Mutating a nanobody against NAD(P)H-quinone oxidoreductase subunit I

The target is NAD(P)H-quinone oxidoreductase subunit I: MSKIIIDKDRCKGCGLCIEVCPKKVLFFDNDSVNVLGYHPVAAKEGCIACGFCATMCPDVVFTIYREEKGGK

The starting nanobody, numbered sequentially along its chain, is: QVQLVESGGGVVQPGRSLRLSCAASGFTSKYHNEGWYRQAPGKQRELVASIMEFVNRINYADSVKGRFTISRDNSKNTMYLQMNSLKPEDTAVYYCAKIEVDEDYNPYDYWGQGTQVTVSS

The predicted pose of the binder on its target:
Amino acid sequence: MSKIIIDKDRCKGCGLCIEVCPKKVLFFDNDSVNVLGYHPVAAKEGCIACGFCATMCPDVVFTIYREEKGGK
Amino acid sequence: QVQLVESGGGVVQPGRSLRLSCAASGFTSKYHNEGWYRQAPGKQRELVASIMEFVNRINYADSVKGRFTISRDNSKNTMYLQMNSLKPEDTAVYYCAKIEVDEDYNPYDYWGQGTQVTVSS
């Protein structure tokens, strides 16, 4: 199963991942504050594990796993 | 007709270095997320390092940050992964990939065949 893991404690709230996400599944969790004092990014359904957010993020917030089967 | 070809894998002792290459042909778009993934037996295929040249961004998985370096030679359309201070945990098949998204946000994945990296005493 392809998946994305978000390390909320690294997020500085820059928003670059939200802007680059082609499926628009990322948003700020305005109900929480991480250890750095920022509202961290969170994800909803629909992620395709493309990795655009991981590459844009300057703070290593995202870990990306891809399924080898490719969804036959 | 996109084709990716990895090279540079091998068997090395812990603490040594390897450099992987990914030569690409047939690409028609510059707007893609390029990267190296690795997959060990029984594990999921994990993004290790990535680059989006059109926005000049590079990322590394936490497990390899400070040890691995991704780069490109645009004149050769070739991506590299310099792997220093290799550990047994880095043992995996390494794949290069380019992931594009079209104007309708549909993903297209292009993968190489994989190259084995084994770090063992």

All structures and binding outcomes here are computed predictions, not laboratory measurements.

Step 1, N33→R + P107→V, gives stronger predicted binding and becomes the reference, the best design so far. The starting nanobody has no reliable placement on the target. Now R33 in CDR1 lies against target F52 and T55 and hydrogen bonds to the latter, while V107 in CDR3 meets target I48, C50 and R66. Arginine's reach and valine's nonpolar branches may both help.

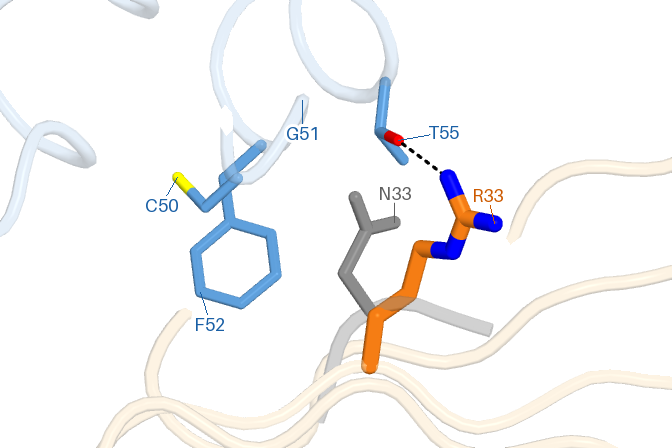
N33→R near target C50, F52 and T55, with the old side chain gray, the new one orange and target residues blue. Dashes in these pictures mark polar contacts in a single prediction; the description keeps to bonds found in a majority of the models.

Step 2 adds M52→I + F54→Y, and predicted affinity increases, so both CDR2 mutations are kept. Binder I52 retains methionine's contacts with target V20, F52, T55 and M56. Binder Y54 still rests on target V20 and F52, but also hydrogen bonds to the V20 backbone. Its added hydroxyl is a plausible source of the gain, though the pair is tested together.

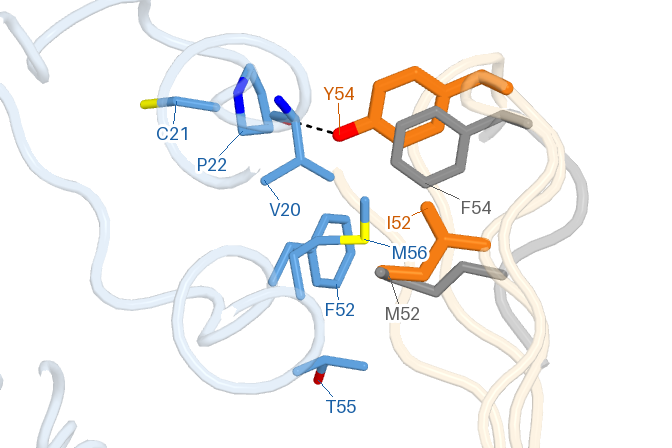
M52→I + F54→Y beside target V20, F52, T55 and M56.

In step 3, V55→A + Y108→F ranks far worse. Binder V55 covers target V20 and M56, whereas alanine only grazes V20. Binder Y108 lies against target K69 and G70, whereas phenylalanine finds no lasting partner. Either loss could explain the drop, and the reference stands.

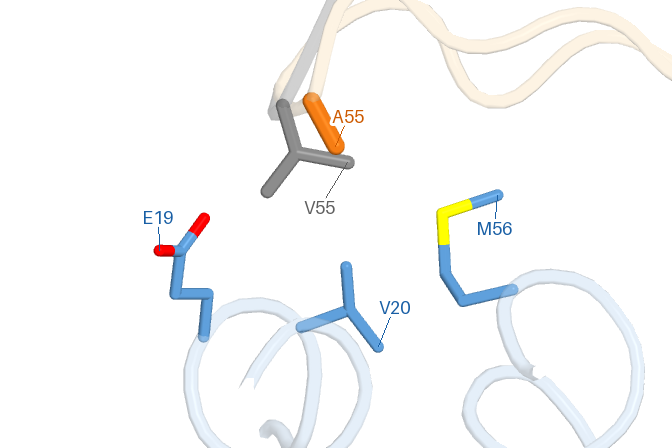
V55→A near target E19, V20 and M56.

Step 4, H32→V + I99→W, is predicted to be very damaging. In the reference, binder H32 brushes target F52 and binder I99 sits against it. The variant cannot be placed reliably. Tryptophan may be too bulky here, but the histidine replacement could also be responsible.

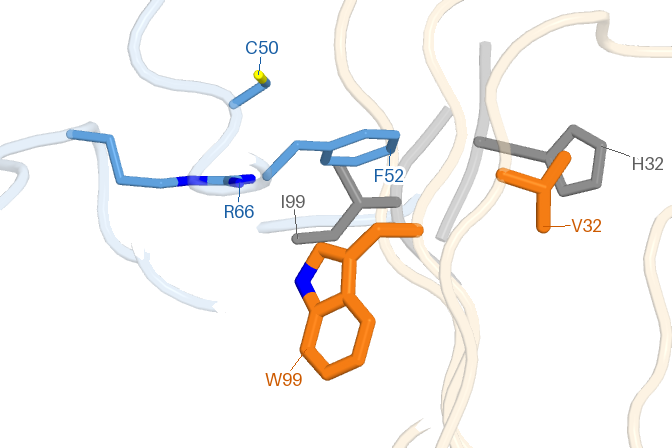
H32→V + I99→W with target C50, F52 and R66.

With I52→Y + N106→Y in step 5, predicted binding is weaker. Binder Y52 gains hydrogen bonds to target T55 and the backbone of F52 and M56, but binder V55 leaves target V20 and M56 for E19. Binder Y106 loses asparagine's faint contact with target K69. The large ring at position 52 may disturb neighbouring packing more than its hydrogen bonds repay.

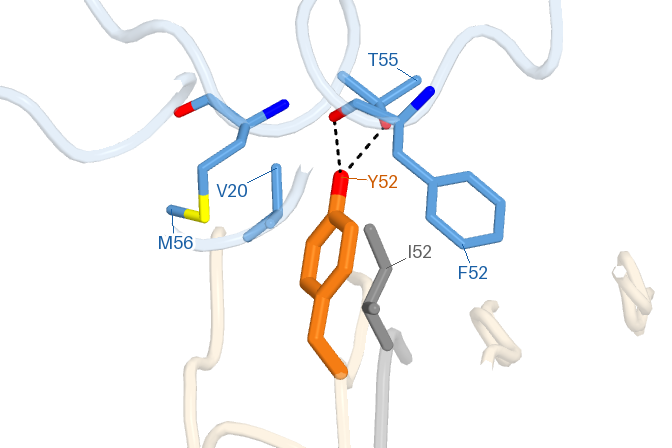
I52→Y among target V20, F52, T55 and M56.

Step 6, F27→W + N59→D, ranks far better and becomes the reference. Binder F27 has no persistent contact, but W27 lies against target K72 and hydrogen bonds to its backbone, which a phenyl ring cannot do. Binder position 59 just grazes target T55 before and after. Elsewhere, binder D102 gains a salt bridge to target K72 and binder R57 a hydrogen bond to the target T55 backbone, while binder I52 loses target M56. The contacts point toward tryptophan without excluding a role for aspartate.

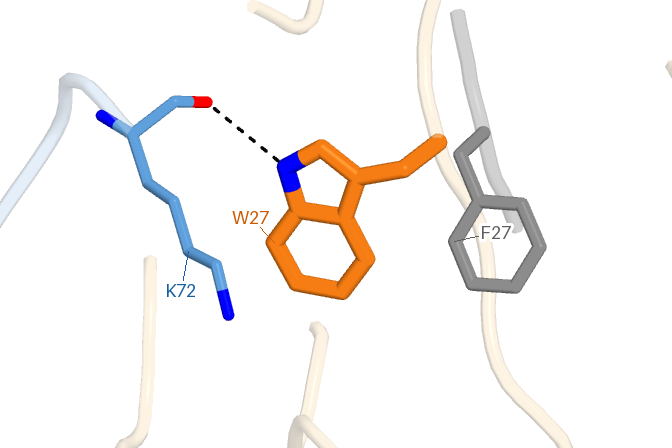
F27→W beside target K72.

Step 7 tries W27→E + R33→Q, and predicted affinity decreases sharply. Despite its complementary charge, binder E27 does not take over tryptophan's hold on target K72. Binder Q33 still meets target F52 and T55, with a hydrogen bond to the latter, but the binder's D102 salt bridge and R57 hydrogen bonds disappear. The cost may therefore extend beyond the mutated sites.

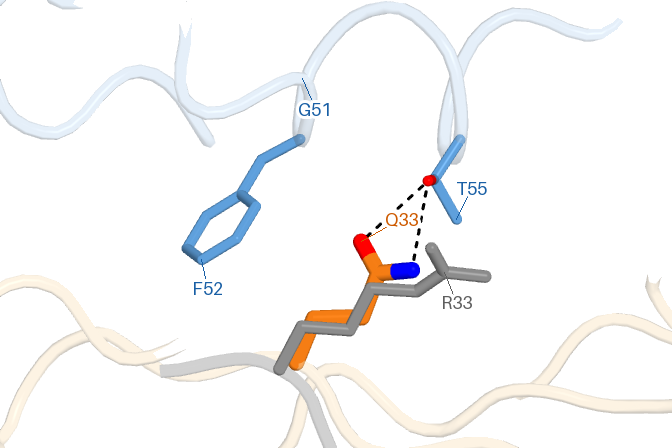
R33→Q near target G51, F52 and T55.

In step 8, D109→P + Y110→N makes predicted binding much weaker. Binder D109 normally forms a salt bridge with target R66 and hydrogen bonds to the K69 backbone, while binder Y110 engages target G70 and the G71 backbone. The variant has no dependable binding mode. Proline lacks both the charge and a backbone NH, and asparagine lacks the ring, so together they probably release the target's C-terminal tail.

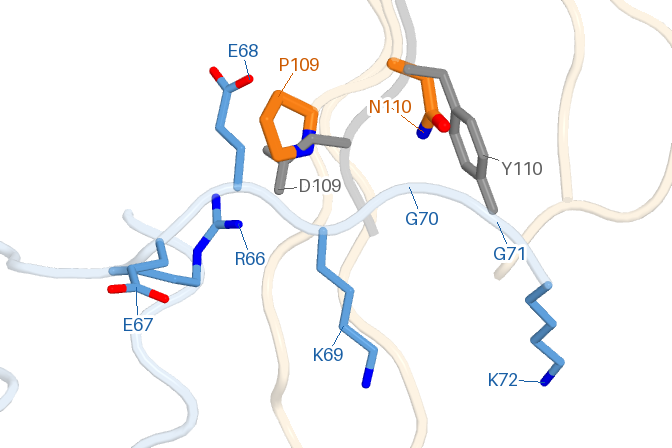
D109→P + Y110→N, overlaid on the reference pose, along target R66 to K72.

Step 9, R33→M + N106→Y, ranks far worse. Methionine keeps arginine's contacts with target F52 and T55. Binder Y106 reaches target K72, where asparagine only skims K69, but binder W27 loses K72 and binder I52 loses target F52. Tyrosine may displace tryptophan, or arginine's charged tip may matter more than its contacts reveal.

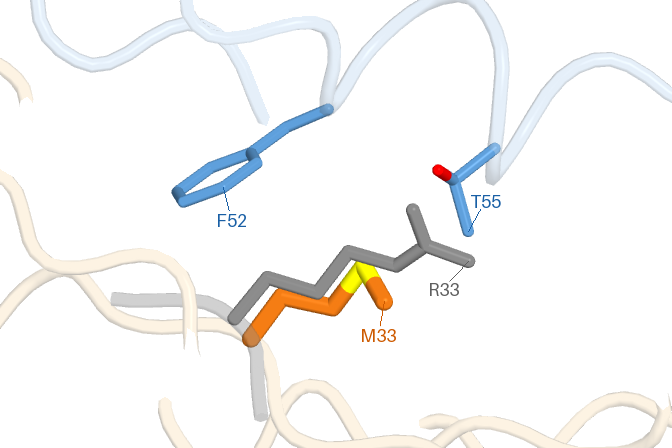
R33→M beside target F52 and T55.

Step 10, V55→M + Y108→W, is predicted to be tolerated, ranking about level with the reference, which is retained. Binder M55 keeps target V20 and M56 and adds E19. Binder W108 keeps target K69 and trades K72 for G70 and G71. Binder V101 gains target P22, while binder W27 and D102 both release target K72. The gains seem to offset the losses, suggesting more than one way to hold the tail.

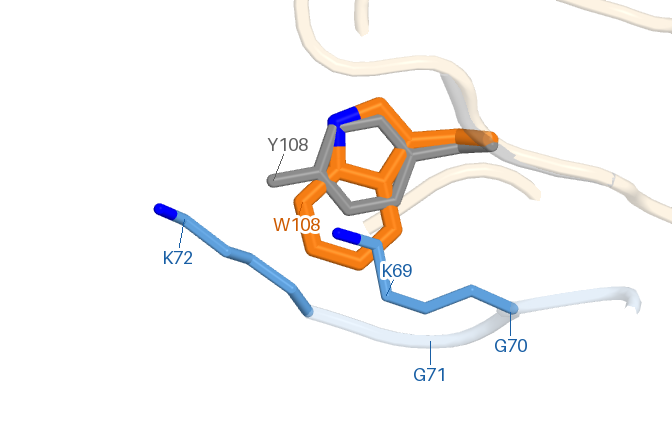
Y108→W along target K69, G70, G71 and K72.

For Y31→F + R33→G in step 11, predicted affinity decreases steeply. Either ring at binder position 31 rests on target P22, but glycine gives up target T55 and scarcely reaches F52. Binder W27 also loses target K72, and binder V55 loses target M56. Removing the arginine side chain is the likelier cause, although it is not isolated.

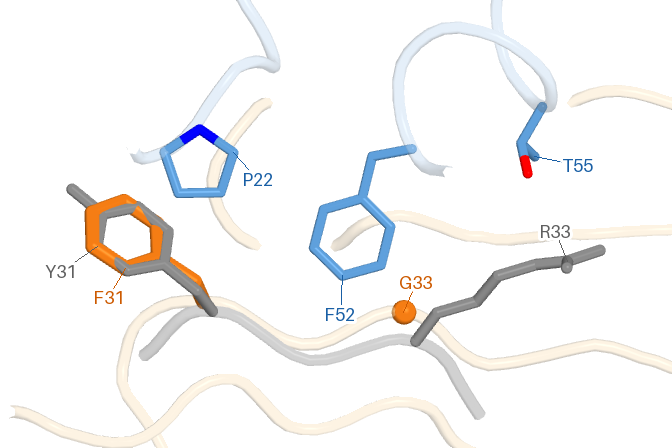
Y31→F + R33→G with target P22, F52 and T55.

Step 12, H32→M + V107→R, is predicted to be highly damaging. Binder H32 lightly touches target F52 and binder V107 nestles against target I48, C50 and R66, but the variant finds no convincing placement. A long, positive side chain may be crowded at position 107 or repelled by target R66, and methionine may contribute too.

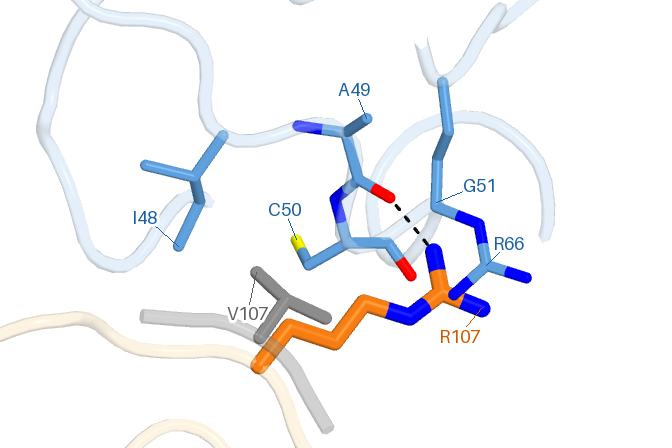
V107→R near target I48, C50 and R66.

Step 13 restores two starting residues, W27→F + I52→M, and predicted binding is much weaker. Binder M52 keeps isoleucine's partners and regains target M56. Phenylalanine, however, loses target K72, as do binder D102 and Y108. This agrees with step 6 in suggesting that tryptophan helps organize contacts around the target's last residue.

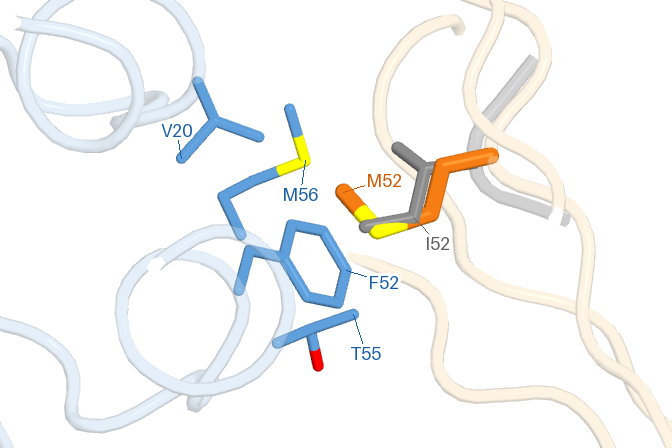
I52→M among target V20, F52, T55 and M56.

In step 14, W27→F + V107→P ranks far worse. Phenylalanine again makes no stable contact, and proline keeps target I48 and R66 but loses C50. Binder Y105 and Y110 come away from target I48 and G70, respectively. Proline may reshape CDR3, but its effect cannot be separated from the loss of tryptophan.

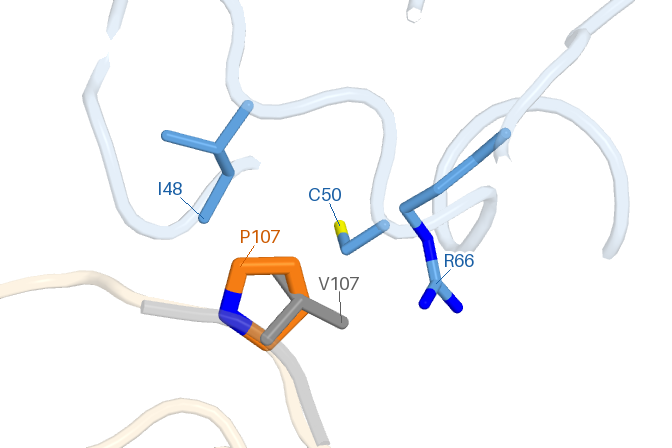
V107→P beside target I48, C50 and R66.

Step 15 introduces Y54→N + Y105→R, and predicted affinity decreases greatly. In the reference, binder Y54 engages target V20 and F52, and binder Y105 spans target P22, K23 and I48. Without these rings, no trustworthy complex emerges. Lost aromatic surface is a likely reason, perhaps compounded by placing arginine near target K23.

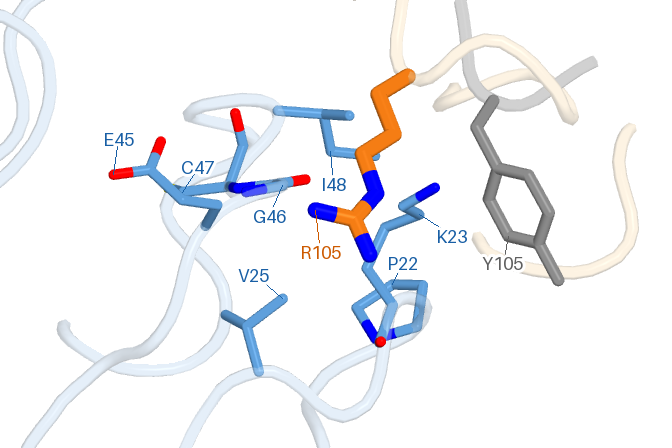
Y105→R, overlaid on the reference pose, near target P22, K23 and I48.

Step 16, I99→G + D102→N, is predicted to be severely damaging. Glycine removes the side chain that meets target F52, and asparagine removes the charge that pairs with target K72. The variant's placement is too uncertain to show which loss matters more.

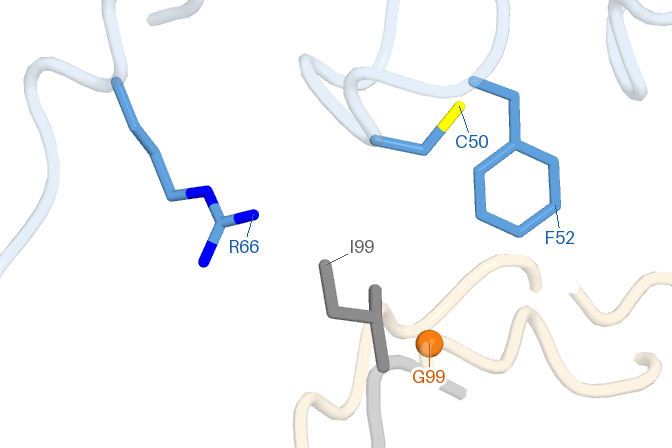
I99→G with target C50, F52 and R66.

The best design is the reference from step 6, which carries F27→W + N33→R + M52→I + F54→Y + N59→D + P107→V. It ranks far better than the start and has a confidently predicted interface.

Its sequence is: QVQLVESGGGVVQPGRSLRLSCAASGWTSKYHREGWYRQAPGKQRELVASIIEYVNRIDYADSVKGRFTISRDNSKNTMYLQMNSLKPEDTAVYYCAKIEVDEDYNVYDYWGQGTQVTVSS

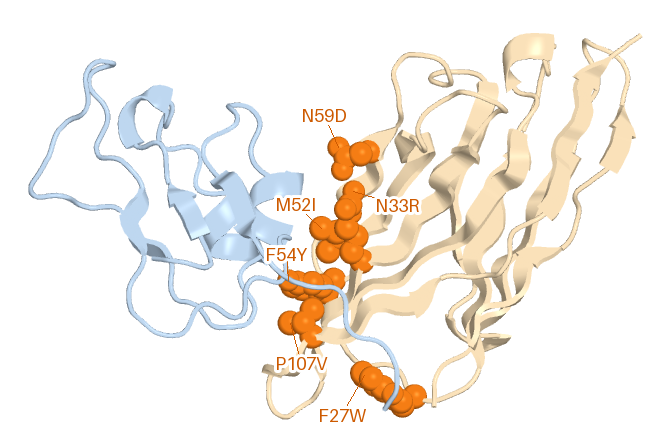
The final complex, with the target pale blue, the binder pale orange and side chains that differ from the start as orange spheres.

The predictions favor a binder that covers the target's largely nonpolar helical patch of V20, F52, T55 and M56. Binder I52, V55 and I99 supply aliphatic packing, R33 supplies a long side chain, and Y54 and R57 add hydrogen bonds to the target backbone. On the neighbouring target loops, around P22, I48 and C50, the favored binder residues are aromatic at 31 and 105 and compact and nonpolar at 107. The target's tail, R66 to K72, is best held by the binder's aromatic W27, Y108 and Y110, together with acidic D102 and D109 opposite target K72 and R66.

Because the mutations come in pairs, rules for single positions remain inferences. On the binder, the predictions argue against replacing W27 or R33, placing large rings at 52 or 99, shrinking 55 or 99, putting arginine at 105 or 107, introducing proline at 107 or 109, and removing either acid that pairs with the tail.